# Designing a minibinder against D-aminoacyl-tRNA deacylase

A lysine stands on one helix of the target, its long, positively charged side chain flanked by an aspartate and a patch of small alanines. The protein is D-aminoacyl-tRNA deacylase from Phycisphaerae, possibly a single domain of it.

Target sequence: MICIVQRVLEAHVSVGHEVVGRIGSGLVVLAAVQRRDTEADITWTAGKLTTLRIFPSADGQKNFDRDVKEIGGGILLVSNFTVAAATAKGRRPSLDNAADPAAGRVMFDKLLAAVAATGIPTATGRFGADMAVHLVNDGPVTMIVESPIRATAQET

Starting binder, 86 residues: MLTMREVLREVLGLDVPFTLEALTAEAKQEPNIAYDDNGNVSAAAFQFENGSIFAFFYDEDGEAYAFVRRADEDEPTSYKARLDDD

Here is the predicted structure of the unmutated complex.
């Protein structure tokens, strides 16, 4: 699974003229389910998003000291399959690595459930809709979060 | 395998049926609800007055899973659960 993670002062998602999800301070997550993704990729991603220390200390003296829960922030999860695009060859992006829409929805719903279960205020867009994402990036701070390829699931 | 009702009762100490109506009525705030293309609930998350959290989703085969966190825990736990007939 691959996500673009942005630290925000505020964000919301609209479909047409309707706001379907909103947060204050926290993270916007543009999430792409890849064809290779399993439940382990989703579990790992939920853990990373909720524990990633990219917020400053309370006194502002340390950079990247606190996670989103520690600041009382929210997470806005937005399905964005084009984040999985391969762009290295030619002028046309390849989407061969993106999951099919039905499988992508199931895995995205798992991510939403896993993140919300941590107690962090969680909002989402509308899967498969044309969405307008409004955000104020705080920094800017933008990170790529990609789940590792797991070759050794039986070792644990 | 526990049912969703048994997960709510035995893990979270909540005597609540596994229905959207009952879970919403028990919830501290408005739940997060996702829908599939047929308009059925595909995932939801509920936070309760006792500080516990119950979230669920369905896999591609329609099997139900819960992510739950007790009020005294820092990390959620995943359960595969059976659906009741009501």

Structures and outcomes here are computed, so each verdict comes from prediction, not experiment. All mutations are in the binder, and each design is compared with the baseline, the best design so far.

## Design 1

Problem: Phenylalanine 57, on strand 3, changes to histidine. The starting binder has no reliable pose from which to read contacts. Is predicted binding a gain, a loss or neutral?

Solution: A large gain, and this becomes the baseline. His57 rests against target Asp109, Lys110 and Ala113. A ring with polar atoms probably suits this charged patch better than a purely hydrocarbon one.

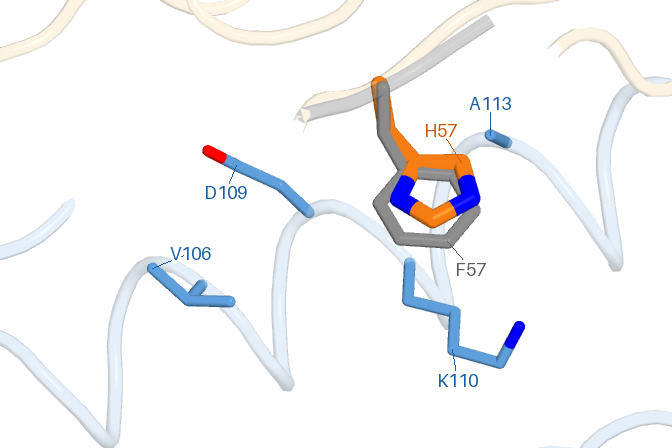
Phenylalanine 57 (gray) to histidine (orange), with target Val106, Asp109, Lys110 and Ala113 in blue. Only one of the repeated predictions is pictured each time, with dashes for its possible hydrogen bonds; the text counts only contacts that most of the models share.

## Design 2

Problem: Asparagine 32, on strand 1, changes to threonine. The asparagine lies against target Thr122 and hydrogen-bonds to its backbone. Which way, if any, does predicted binding move?

Solution: Sharply upward, and the mutation is kept. Thr32 retains the backbone bond and now contacts target Leu112. Threonine favors strands and carries a methyl group, which likely suits the neighboring leucine.

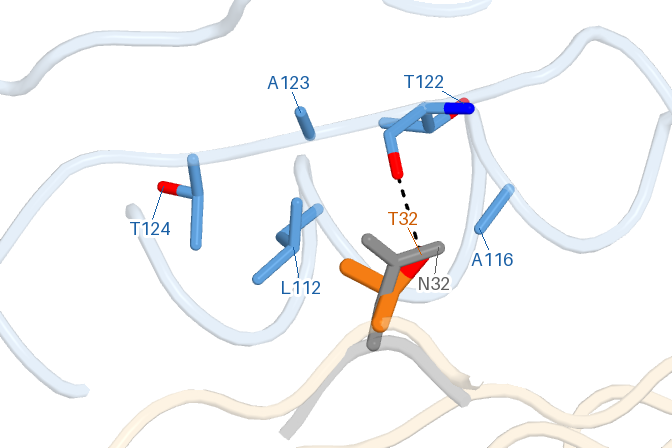
Asparagine 32 to threonine, with target Leu112, Ala116 and Thr122.

## Design 3

Problem: Tyrosine 58, on strand 3 and only grazing target Val106, changes to aspartate. Is the predicted binder better, worse or equivalent?

Solution: Much worse, so the baseline stands. Asp58 also grazes Val106, while binder Glu60 loses contact with target Ala103. The ring may support the binder's own fold, holding the adjacent loop in place.

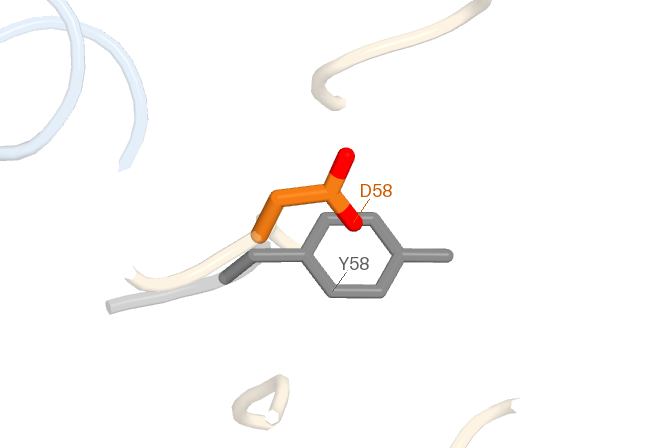
Tyrosine 58 to aspartate, with no target residue near enough to draw.

## Design 4

Problem: Glutamine 47, on strand 2 and just brushing target Gly119, changes to arginine. Is this predicted to enhance affinity, reduce it or be neutral?

Solution: Neutral, and it is not kept. Arg47 lies against Gly119 and hydrogen-bonds to its backbone, but the closer contact brings no clear benefit.

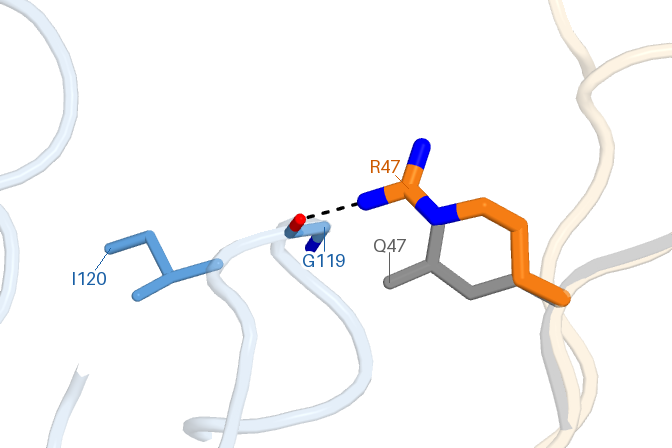
Glutamine 47 to arginine, with target Gly119 and Ile120.

## Design 5

Problem: Alanine 44, on strand 2 with no lasting target contact, changes to glycine. Is the modelled effect on binding a gain, a loss or neutral?

Solution: Neutral, leaving the baseline unchanged. Gly44 makes no steady contact either, so the missing methyl group seems dispensable.

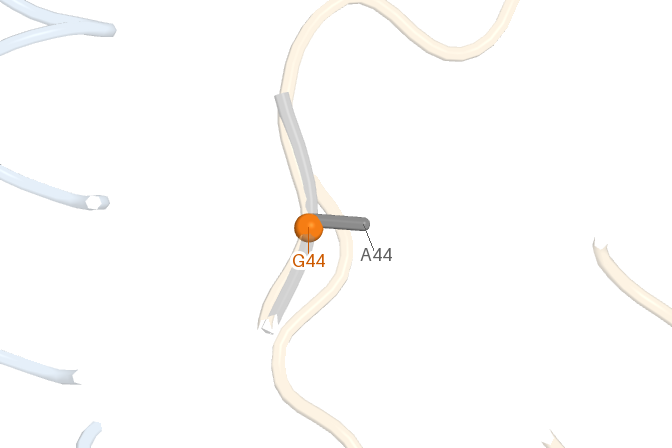
Alanine 44 to glycine, with no target residue within drawing range.

## Design 6

Problem: Alanine 43, on strand 2 and set against target Asp109, changes to lysine. In what direction, if any, is binding expected to move?

Solution: Steeply downward, and the mutation is dropped. The model no longer places the binder reliably. Lysine could in principle pair with the aspartate, but there is probably too little room for it.

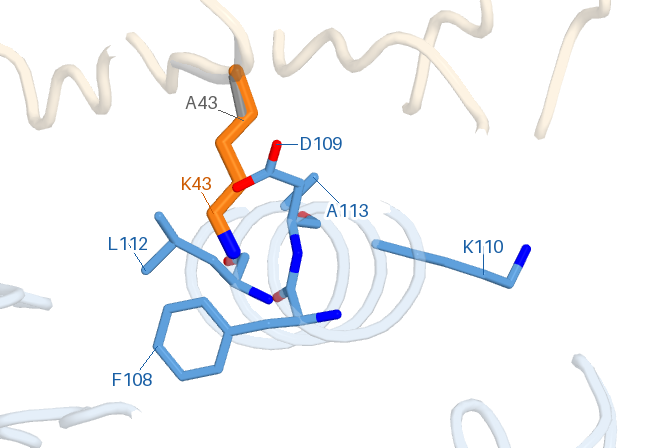
Alanine 43 to lysine, overlaid on the earlier pose, with target Asp109, Leu112 and Ala113.

## Design 7

Problem: Phenylalanine 56, on strand 3 and lightly touching target Ala113, changes to tyrosine. Does the model give a better, worse or equivalent binder?

Solution: Equivalent, so phenylalanine stays. Tyr56 makes the same faint contact, and its hydroxyl apparently adds nothing to the interface.

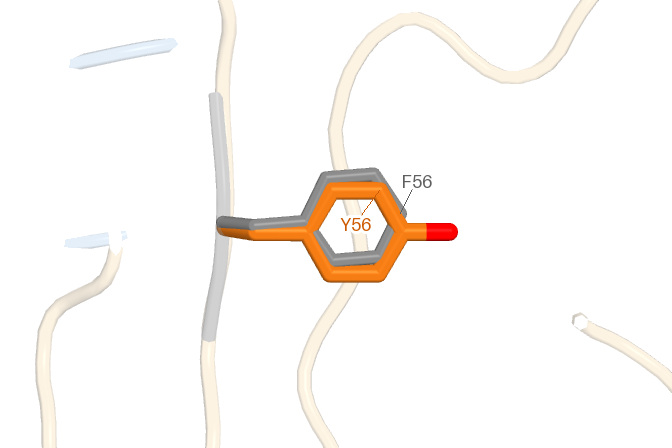
Phenylalanine 56 to tyrosine, with no target residue close enough to show.

## Design 8

Problem: Histidine 57 changes to tyrosine and, on strand 4, tyrosine 65 to arginine and arginine 69 to lysine. His57 contacts target Asp109, Lys110 and Ala113, Tyr65 has no steady partner, and Arg69 hydrogen-bonds to the backbone of target Thr118. Is predicted affinity enhanced, reduced or unchanged?

Solution: About unchanged, and none is kept. Tyr57 covers the same residues, and Arg65 brushes target Glu39. Binder Lys69 only grazes target Ala117 and Thr118, and binder Glu60 leaves target Ala103. Tyrosine, another ring with a polar group, seems an acceptable substitute at 57, though effects could be cancelling.

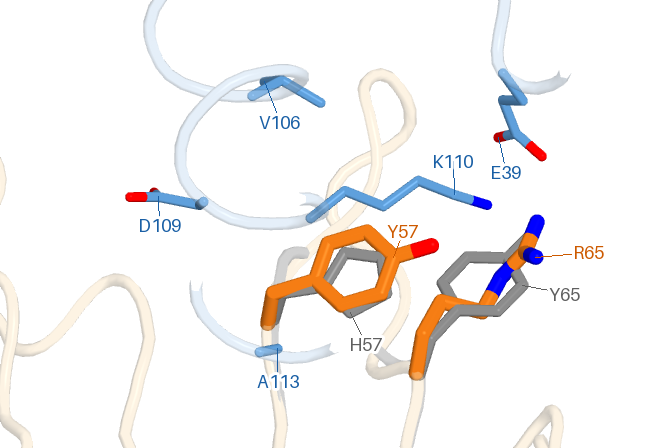
Histidine 57 to tyrosine and tyrosine 65 to arginine, with target Glu39, Asp109, Lys110 and Ala113.

## Design 9

Problem: Glutamate 60 changes to lysine, phenylalanine 67 to methionine and arginine 69 to asparagine. Glu60, in a loop, contacts target Ala103 and Val106. Phe67, on strand 4, covers target Lys110, Ala113, Ala114 and Ala117, and Arg69 bonds to the target's Thr118 backbone. Gain, loss or neutral for predicted binding?

Solution: Neutral, so the baseline holds. Lys60 merely brushes Val106, Met67 keeps the phenylalanine's contacts except Ala117, and Asn69 hydrogen-bonds to the Ala117 backbone. Methionine and asparagine plausibly preserve the nonpolar cover and the backbone bonding.

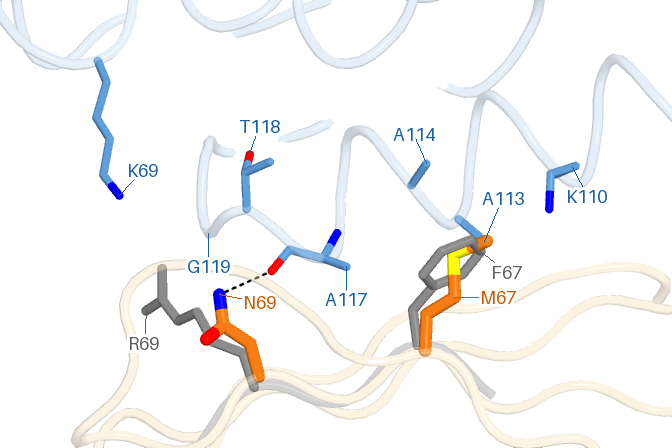
Phenylalanine 67 to methionine and arginine 69 to asparagine, with target Lys110, Ala113, Ala114, Ala117 and Thr118.

## Design 10

Problem: Aspartate 36, in a loop against target Arg105, changes to arginine. Where, if anywhere, does computed binding move?

Solution: Downward, and aspartate stays. Arg36 makes only a glancing contact with Arg105. Replacing an opposite charge with a like one probably pushes the side chains apart.

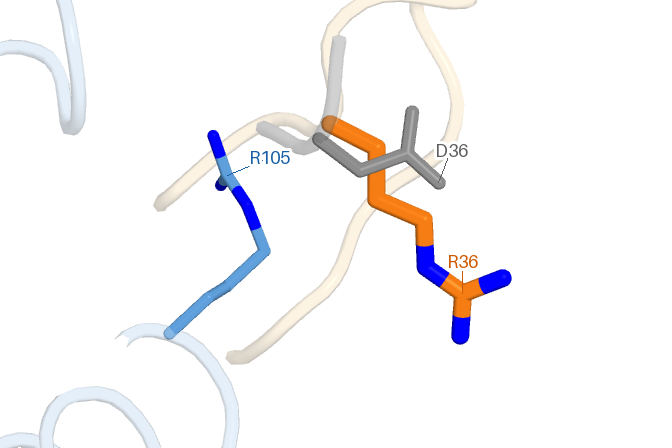
Aspartate 36 to arginine, with target Arg105.

## Design 11

Problem: Alanine 55, on strand 3 and resting on target Ala113, changes to glutamate. Better, worse or equivalent as a predicted binder?

Solution: Far worse, and it is discarded. No dependable pose remains. Two facing alanines allow a close approach, which a larger, charged side chain likely prevents.

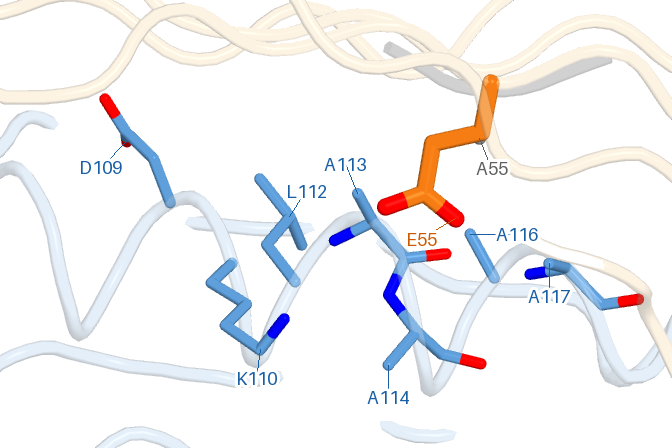
Alanine 55 to glutamate, overlaid on the earlier pose, with target Ala113, Ala116 and Ala117.

## Design 12

Problem: Aspartate 37 changes to glutamate, isoleucine 53 to threonine and serine 78 to glutamate. Asp37, in a loop, grazes target Phe127, Ile53 on strand 3 rests on target Ala117, and Ser78 on strand 5 has no steady partner. Is the predicted effect affinity-enhancing, affinity-reducing or neutral?

Solution: Affinity-enhancing, and all three enter the baseline. Glu37 has no lasting contact, Thr53 stays on Ala117 and hydrogen-bonds to its backbone, and Glu78 forms a salt bridge with target Lys110. Binder Gln47 settles against target Gly119, while binder Arg69 gains a bond to the Ala117 backbone and contact with target Thr118. The new polar pairings may explain the improvement, but no mutation can be credited alone.

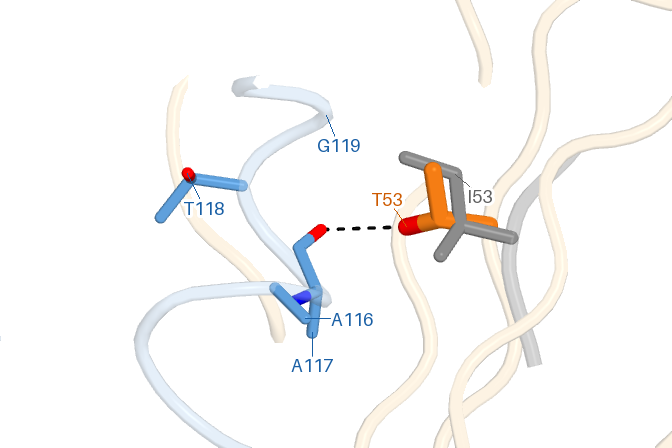
Isoleucine 53 to threonine, with target Ala116, Ala117 and Thr118.

## Design 13

Problem: Proline 76, in a loop against target Ala117 and Thr118, changes to methionine. Does predicted binding gain, lose or stay level?

Solution: It loses heavily, so proline stays. Met76 contacts target Ala114 and Ala117 instead. Binder Arg69 loses its hold on Thr118, and binder Gln47 its bond to the target's Gly119 backbone. The compact, rigid proline probably helps keep these contacts aligned.

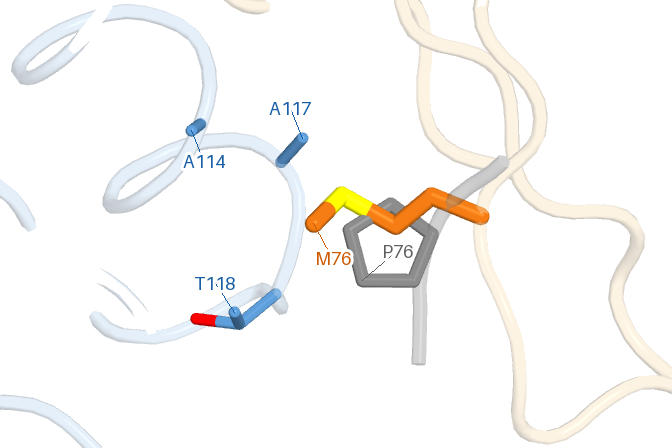
Proline 76 to methionine, with target Ala114, Ala117 and Thr118.

## Design 14

Problem: Glutamine 47 changes to arginine, histidine 57 to tyrosine and tyrosine 65 to arginine. Gln47 touches and hydrogen-bonds to target Gly119, His57 contacts target Asp109, Lys110 and Ala113, and Tyr65 has no steady partner. Which direction, if any, does modelled binding take?

Solution: It stays about level, and the baseline is retained. Arg47 lies against target Gly119 and Pro121 without the backbone bond, and Tyr57 adds a hydrogen bond to Lys110. Arg65 forms a salt bridge with target Glu39 but sits near the like-charged Lys110, so gains and costs may cancel.

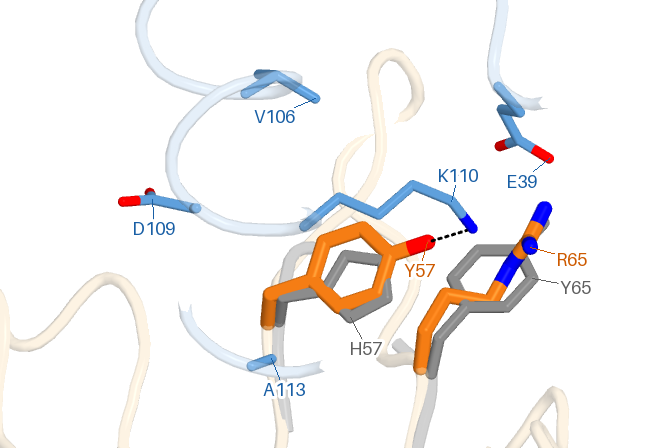
Histidine 57 to tyrosine and tyrosine 65 to arginine, with target Glu39, Asp109 and Lys110.

## Design 15

Problem: Alanine 34, on strand 1 and just reaching target Asp109 and Leu112, changes to phenylalanine. Is the binder expected to be better, worse or equivalent?

Solution: Much worse, and alanine stays. Phe34 presses on target Leu112 and Thr124, and binder Ala55 gains contact with target Ala117. However, binder Thr32 loses both Leu112 and its bond to target Thr122, and binder Gln47 no longer lies against target Gly119. The bulky ring seems to wedge strand 1 away.

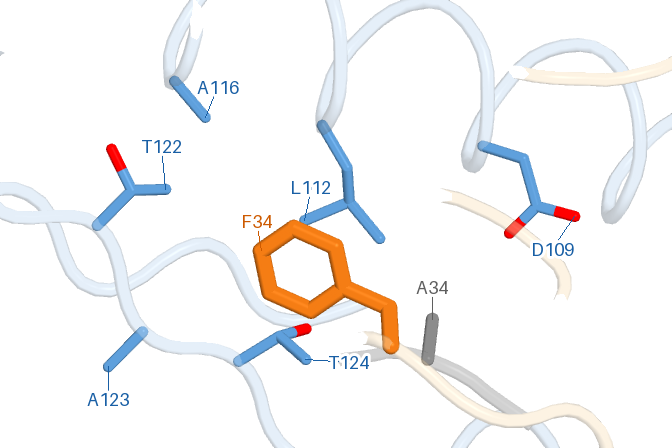
Alanine 34 to phenylalanine, with target Asp109, Leu112, Thr122 and Thr124.

## Design 16

Problem: Glutamate 26 changes to alanine, glutamine 47 to arginine and glutamate 60 to leucine. Glu26, on helix 2, has no steady target contact, Gln47 bonds to the target's Gly119 backbone, and Glu60 contacts target Ala103 and Val106. Is computed affinity enhanced, reduced or unchanged?

Solution: Greatly reduced, and none is kept. Ala26 has no steady contact, Arg47 touches Gly119 without the bond, and Leu60 keeps its partners and adds target Ala102. These contacts do not explain the drop. Arg47 is tolerated in earlier designs, which casts suspicion on the other two mutations or the combination.

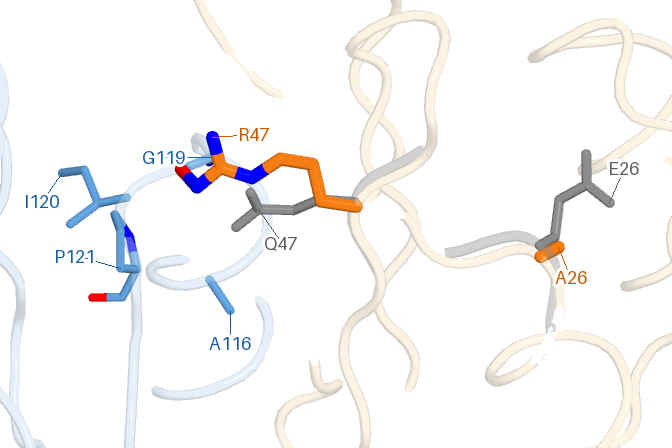
Glutamine 47 to arginine and glutamate 26 to alanine, with target Gly119, Ile120 and Pro121.

## What the target wants

Design 12 is the best overall, with a confidently modelled interface and far better predicted binding than the start. It carries Thr32, Glu37, Thr53, His57 and Glu78.

Final sequence: MLTMREVLREVLGLDVPFTLEALTAEAKQEPTIAYDENGNVSAAAFQFENGSTFAFHYDEDGEAYAFVRRADEDEPTEYKARLDDD

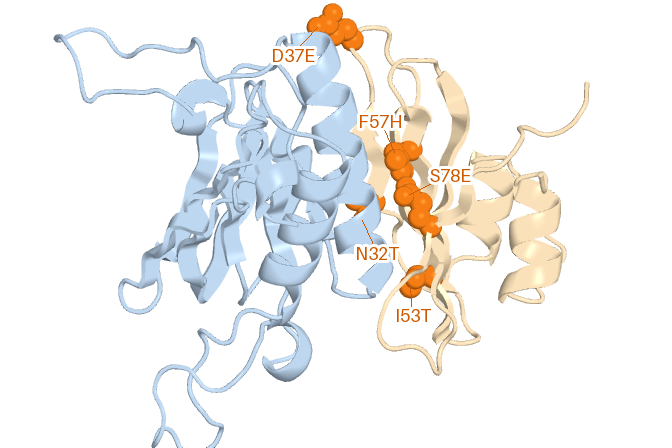
The final complex, with the target pale blue, the binder pale orange and side chains that differ from the start as orange spheres.

The predictions favor a binder sheet lying close against the target's helix. The clearest gains come from a polar ring at binder position 57, beside target Asp109 and Lys110, and threonine at 32, between target Leu112 and the Thr122 backbone. Binder positions 34, 43 and 55 appear to need small side chains, while 67 supplies nonpolar cover for the target's alanines.

At the helix end, the favored design reaches the target's backbone at Ala117, Thr118 and Gly119 through binder Thr53, Arg69 and Gln47, with Pro76 alongside. It also sets binder Asp36 against target Arg105 and binder Glu78 against target Lys110, although Thr53 and Glu78 are only tested in combination.

The predictions disfavor bulk or charge at the binder's close-fitting alanines, a positive charge at 36, aspartate in place of Tyr58 and methionine in place of Pro76. They favor preserving a close fit over adding contacts that displace existing ones.